# Editing a minibinder against a DUF4920 domain-containing protein

The target is a DUF4920 domain-containing protein from Bacteroidota: MKKILLTAIIAFGAFAINAQPPAGEAKPGDSYGEKVSADGALSLADFNKKLKNGGTYSGKIKGVVKESCATKGCWMTMELPDKTKMQIKFKDYGFFVPSAIVGKTVVLDGTARQKIVTVNELKHYAEDAKKSKAEIDAITKPETQVKFEADGVLVVS

The starting binder is: SEERRERRRARRQFELIYRDAKEDFARKRREARREGASDAYMRFMRQLEREMMRDFEAKIRRLAQ

A model of the two together, with the target as the first chain:
């Protein structure tokens, strides 16, 4: 009985090795996904300007990674100059990034879109969160969401 | 065939990633609440989680076909 349990614990250790996203230091020159060169990348300011005009963008951007999925590297975020948060996901989830990428300057190549969350939608969220009537009535402005799907990521610095 | 075996391995890998990501989101929400994160941040994280869980579920289904 005890031998069978001990054997099962050893087998579970092997499964953990196969499920891990990339580990590493995210050093300058490290890349994930499709190959990306740094040339032609927009600043976040120029990127945000293009998004406001067309609602979408396809190409390269350069920015600092603010957060990431701590253990799996399956998403990360950036903050745009207007304080809008941008979510970053990876094409078809075919690659992930190491947690050490937080705080690094990267170039992303991919496609982005802007989505407006209306006042009515925000009030609905507040109602679901059991906010007071005063808090709900104070919601008068929409929020902008920005979503980027990266084909590739290059660490610059 | 080799292709079917590789697809089954990929599906199992994604099932583990899905389960671990779900726990990671739950932990991140608890930490953010304790730190007094804004309603906008909490809403942002909930929407990200919902979209990713949906995307992972769809990918697992495709790998099962």

All structures and changes in binding described here are predicted by computation, not measured.

## Trial 1: I17E

The substitution I17E, in the binder's first helix, is predicted to bind far more weakly than the starting design. The isoleucine rests against F96 in a target loop. Glutamate still reaches that ring and adds a salt bridge to target K72, but the binder's D20 loses its own bridge to the same lysine. Although binder D24 gains contacts with target C69 and T71, the likely net effect is a poorer, charged partner for F96. The starting design remains the template, the best design so far and the one each trial builds on.

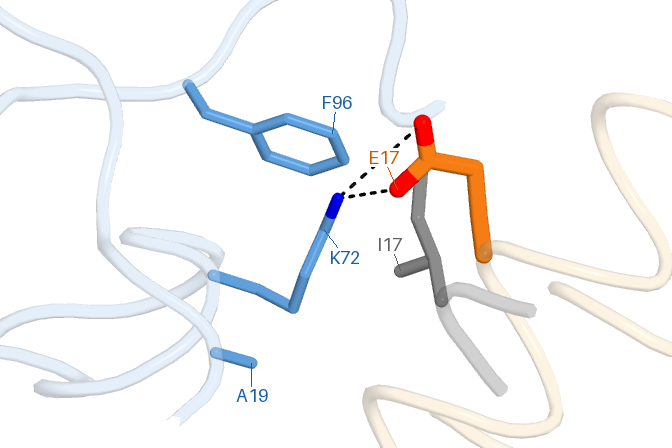
I17E with target A19, K72 and F96, showing the old side chain in gray, the new one in orange and target residues in blue. These views use one predicted model apiece and draw its polar contacts as dashes; the text goes by what most predictions agree on, which may be fewer bonds.

## Trial 2: F56R

With F56R, in the second helix, predicted binding is weaker. Phenylalanine lies against the target's Y93, an aromatic pairing that shelters nonpolar surface from water. The arginine variant docks differently, with the new side chain against target W75. Arginine can stack on aromatic rings, but that seems a poor replacement for the original fit.

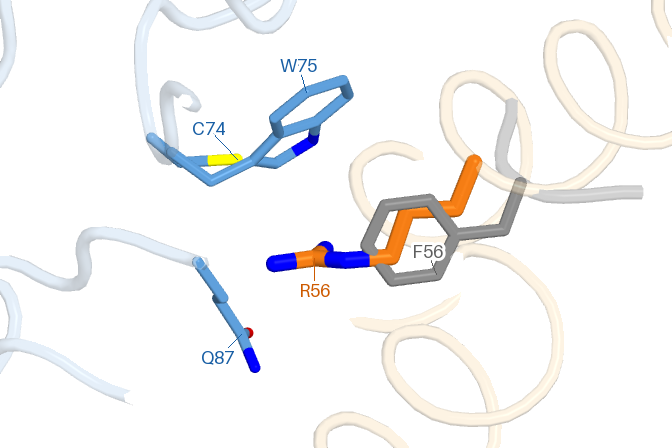
F56R with target C74, W75 and Q87, the old binder overlaid on the new pose.

## Trial 3: K28E

Reversing a charge in the first helix with K28E leaves predicted binding essentially unchanged. The lysine forms a salt bridge with target E67 and leans on target W75. Glutamate would be expected to repel E67, and the binder settles into another arrangement in which it pairs with target K89. One ion pair may compensate for the other, but the template keeps its lysine.

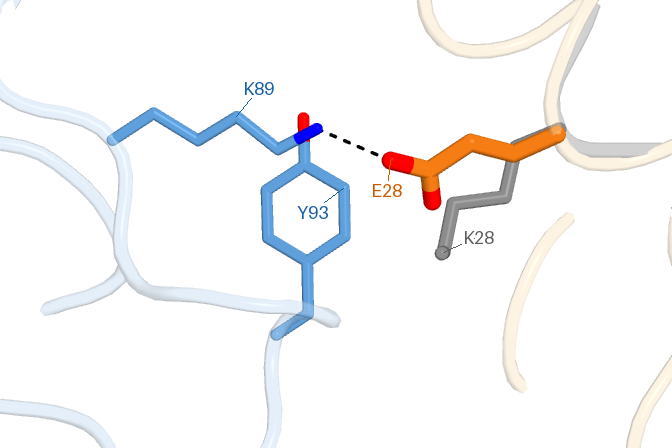
K28E with target K89 and Y93, the old binder overlaid on the new pose.

## Trial 4: K59P

K59P, late in the second helix, is predicted to destabilize the complex. The lysine holds target D92 through a salt bridge and a hydrogen bond to its backbone. Proline finds no lasting partner, and the binder shifts. Because proline also lacks the backbone NH that a helix relies on, the cost could come from a distorted helix as well as from the lost contacts.

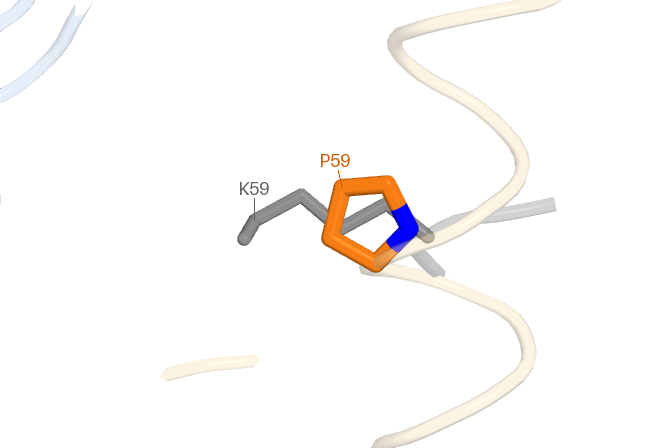
Position 59 in K59P, overlaid on the new pose, with no target residue near enough to draw.

## Trial 5: L48Y

Predicted binding is much weaker with L48Y, in the middle of the second helix. Leucine nestles among target W75, Q87 and K89, where the nonpolar stems of the latter two can complement it. Tyrosine ends up beside target C74, Y93 and F96 as the binder reorients. Its polar hydroxyl may be hard to accommodate at the original site, though the new contacts do not establish this.

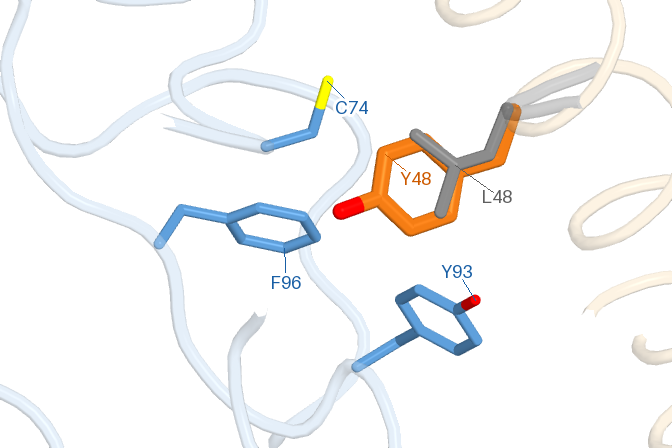
L48Y with target C74, Y93 and F96, the old binder overlaid on the new pose.

## Trial 6: F25Y

F25Y adds just a hydroxyl to a ring in the first helix, and the variant is predicted to bind far more weakly. The phenylalanine sits against target W75, whereas the tyrosine meets target Y93 in an altered binding mode. A plausible reading is that the original site is snug and nonpolar, with little room for an extra polar group.

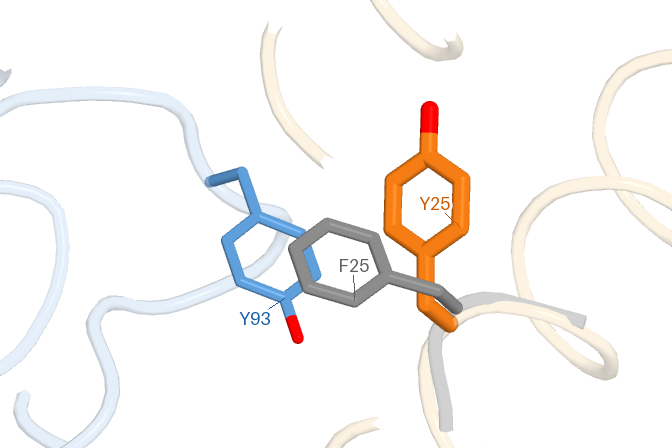
F25Y with target Y93, the old binder overlaid on the new pose.

## Trial 7: E51K

The charge reversal E51K, in the second helix, weakens predicted binding. Glutamate forms salt bridges with K89 and K147, both on target strands. Lysine gives these up and places its positive charge close to K89. Binder I17 picks up a contact with target K72, but that is apparently too little to offset turning an attraction into a repulsion.

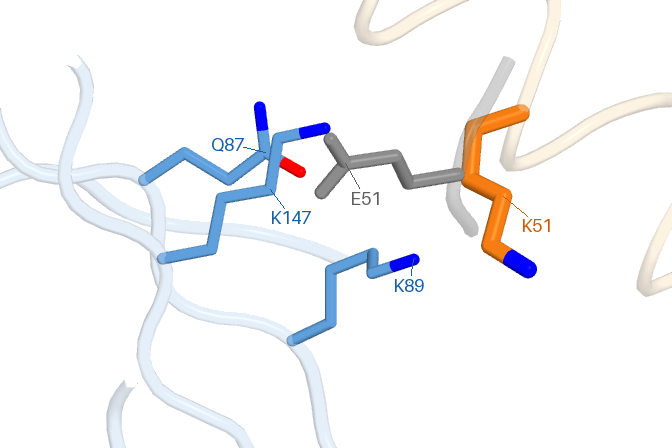
E51K with target Q87, K89 and K147.

## Trial 8: Q13E

Q13E, in the first helix, makes no appreciable difference to predicted binding. Glutamine only grazes target N18, and glutamate has no persistent partner, as fits a position on the fringe of the interface. A hydrogen bond appears between binder E51 and target Q87 without a noticeable benefit. The substitution is not carried forward.

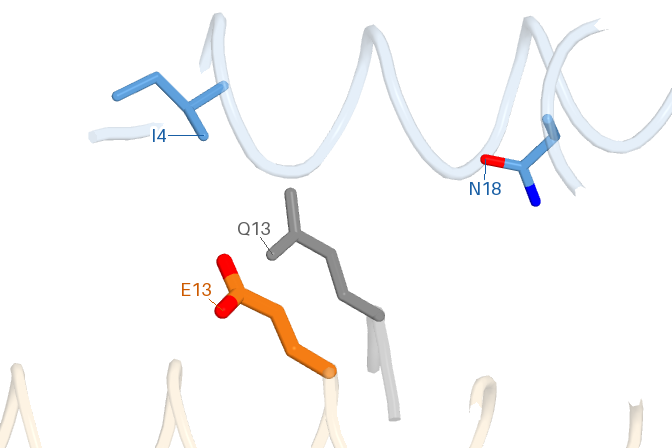
Q13E with target I4 and N18.

## Trial 9: L48V

With the smaller side chain of L48V, predicted binding is about the same as the template's. Leucine's contacts with target W75, Q87 and K89 give way to glancing ones between valine and target K72, Y93 and F96, with the binder placed differently. These contacts do not explain why the change costs so little. The template retains leucine.

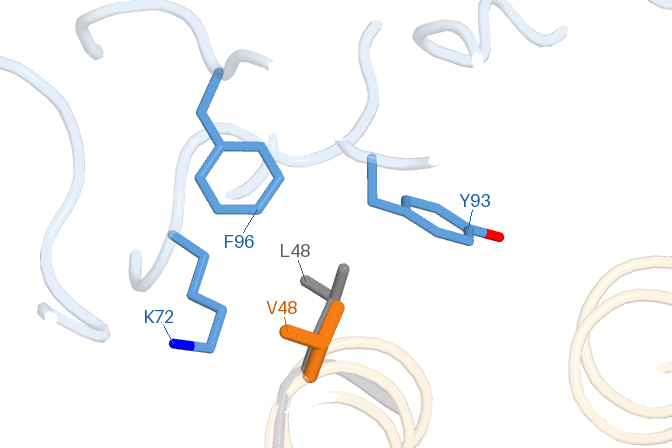
L48V with target K72, Y93 and F96, the old binder overlaid on the new pose.

## Trial 10: F25W

F25W, a larger aromatic in the first helix, is predicted to destabilize the complex. As with tyrosine, the binder moves and the ring trades target W75 for target Y93, though the penalty is smaller. Both replacements add bulk and a hydrogen-bond donor, which suggests that this site prefers the compact, wholly nonpolar ring of phenylalanine.

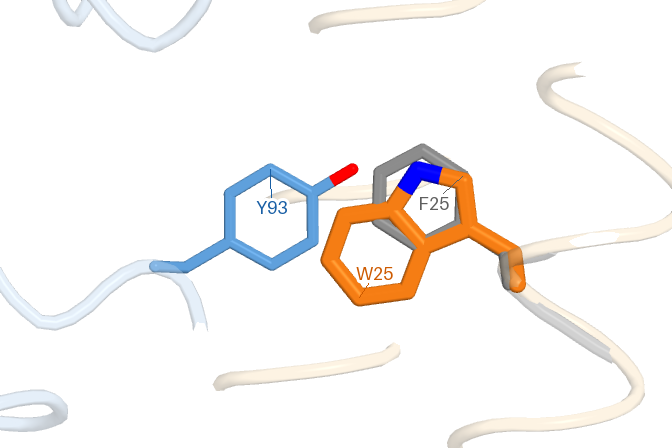
F25W with target Y93, the old binder overlaid on the new pose.

## Trial 11: L48P

The L48P variant is predicted to bind more weakly. Leucine's seat among target W75, Q87 and K89 is vacated, and the relocated binder brings proline against F15, near the target's N-terminus. Since valine also gives up those contacts at no evident cost, proline's tendency to kink a helix is the likelier cause.

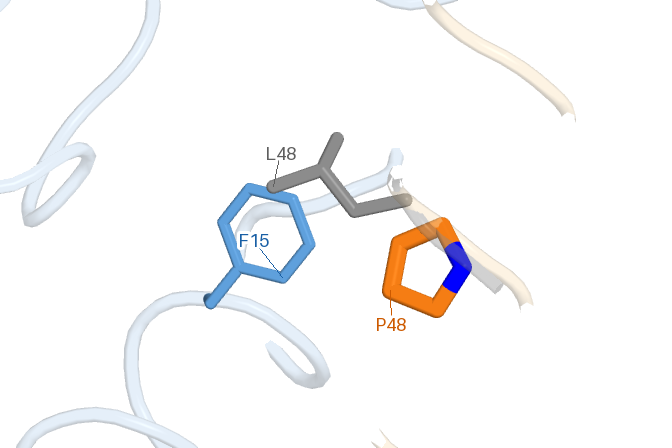
L48P with target F15, the old binder overlaid on the new pose.

## Trial 12: M45R

M45R, in the second helix, is predicted to destabilize the complex severely. Methionine lays its flexible, nonpolar side chain against target W75. The variant cannot be placed reliably on the target, so arginine's contacts are unknown. The template's structure suggests that a charge would be unwelcome in the hydrophobic cluster around that tryptophan.

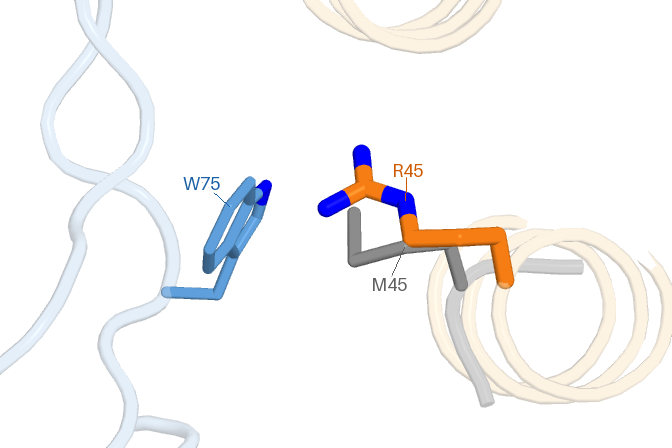
M45R with target W75, the variant overlaid on the template's pose.

## Trial 13: Y41H

Predicted binding is weaker with Y41H, early in the second helix. Tyrosine hydrogen-bonds to target E67 and lies against both that residue and target K85. Histidine keeps no consistent contact, and the binder adopts another orientation. The shorter side chain probably cannot match tyrosine's combination of a broad ring and a far-reaching hydrogen-bond donor.

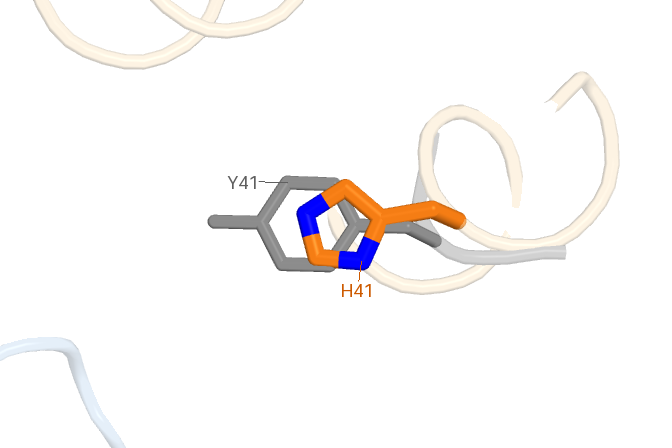
Position 41 in Y41H, overlaid on the new pose, with no target residue near enough to draw.

## Trial 14: D24T

D24T, in the first helix, makes predicted binding much weaker. Aspartate hydrogen-bonds to T71 in a target loop. With threonine, the modelled placement of the binder is too uncertain to interpret. Threonine can form hydrogen bonds, but it is neutral and branched near the backbone, so it may be unable to hold the loop as a carboxylate does.

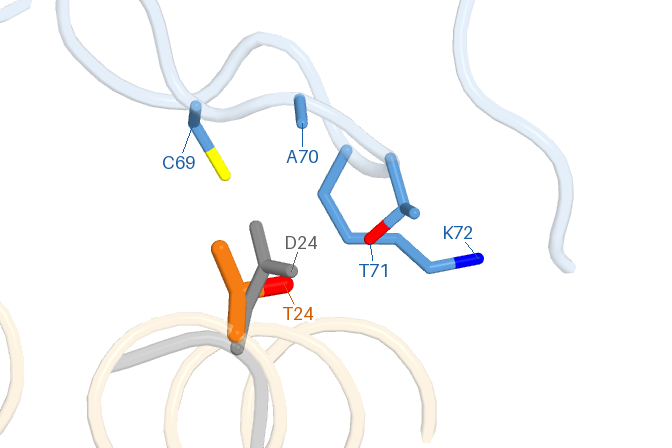
D24T with target C69, A70, T71 and K72, the variant overlaid on the template's pose.

## Trial 15: R43Q

The R43Q variant, changed in the second helix, is predicted to bind much more weakly. Arginine stretches along L122 and Y125 on a target helix and forms a salt bridge with target E143. Glutamine sustains none of this, and the binder is repositioned. Both reach and positive charge are lost, and this trial cannot say which matters more.

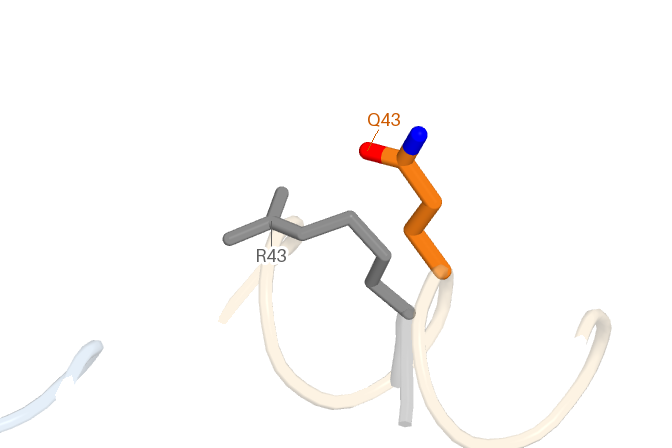
Position 43 in R43Q, overlaid on the new pose, with no target residue near enough to draw.

## Trial 16: D20E

D20E lengthens an acidic side chain in the first helix, and predicted binding is stronger. Aspartate and glutamate both lie against target K72 and form a salt bridge with it, while binder Q47 loses its hydrogen bond to target Y125. The contacts alone therefore do not account for the gain. Glutamate's extra carbon may ease the geometry of the bridge, and glutamate is generally more at home in a helix. This variant becomes the template.

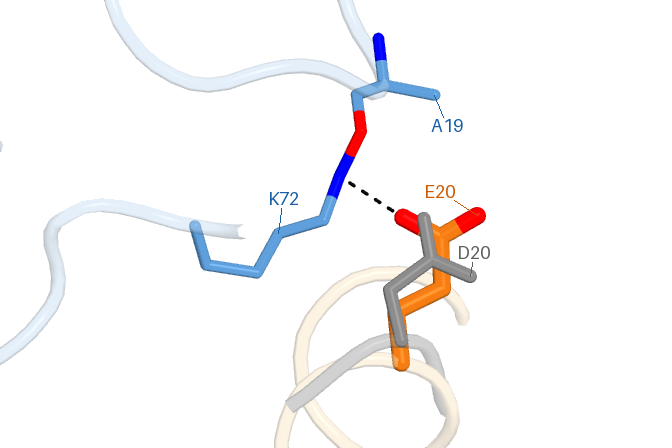
D20E with target A19 and K72.

## Trial 17: L48F

Adding L48F to the template that carries E20 is predicted to stabilize the complex. Phenylalanine preserves leucine's contacts with target W75, Q87 and K89 and extends to target T77, probably covering the site more fully. Binder E51 also gains a hydrogen bond to target Q87, though that bond brought no evident benefit with Q13E. The contrast with L48Y points to the hydroxyl as tyrosine's problem, with the caveat that tyrosine was tried before D20E. L48F is kept.

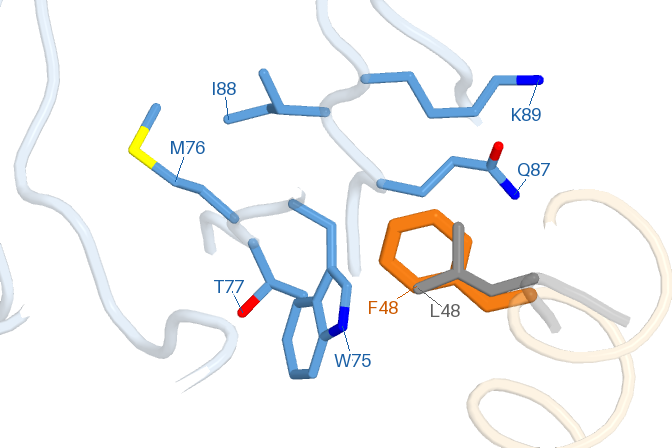
L48F with target W75, M76, T77, Q87, I88 and K89.

## The design with D20E and L48F

The best design overall carries these two substitutions. It is predicted to bind more tightly than the starting binder, and its interface is modelled with confidence.

Its sequence is: SEERRERRRARRQFELIYREAKEDFARKRREARREGASDAYMRFMRQFEREMMRDFEAKIRRLAQ

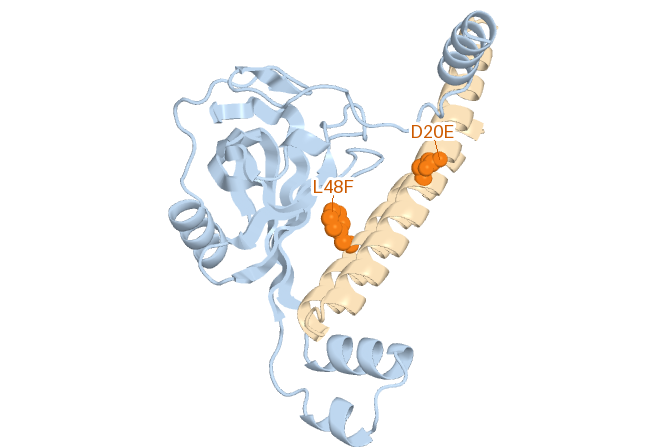
The whole final complex, with the target in pale blue, the binder in pale orange and the substituted side chains as orange spheres.

## What this target wants from a binder

The predictions favor nonpolar side chains around the target's exposed aromatic rings. Binder F25, M45 and F48 gather around target W75, while binder F56 meets target Y93 and binder I17 meets target F96. Phenylalanine is the best residue tried at both 25 and 48. Binder F14, F44 and M52 extend this surface, although no trial tests them.

Around those contacts, the predictions favor matched polar partners. The binder does best with glutamate at 20 for target K72, aspartate at 24 for the target loop around T71, and glutamate at 51 for target K89 and K147. Tyrosine at binder position 41 suits target E67 and K85, arginine at 43 spans target L122, Y125 and E143, and lysine at 59 reaches target D92. Binder positions 13 and 28 tolerate glutamate, though at 28 the modelled docking changes.

The changes to avoid, by these predictions, are charges at binder positions 17, 45 and 56, tyrosine at 25 or 48, tryptophan at 25, and a positive charge at 51. Proline at 48 or 59 in the second helix is also disfavored, as are threonine at 24 and shorter side chains at 41 and 43. Both predicted gains come from modestly enlarging a side chain while preserving its character, acid for acid and hydrophobe for hydrophobe.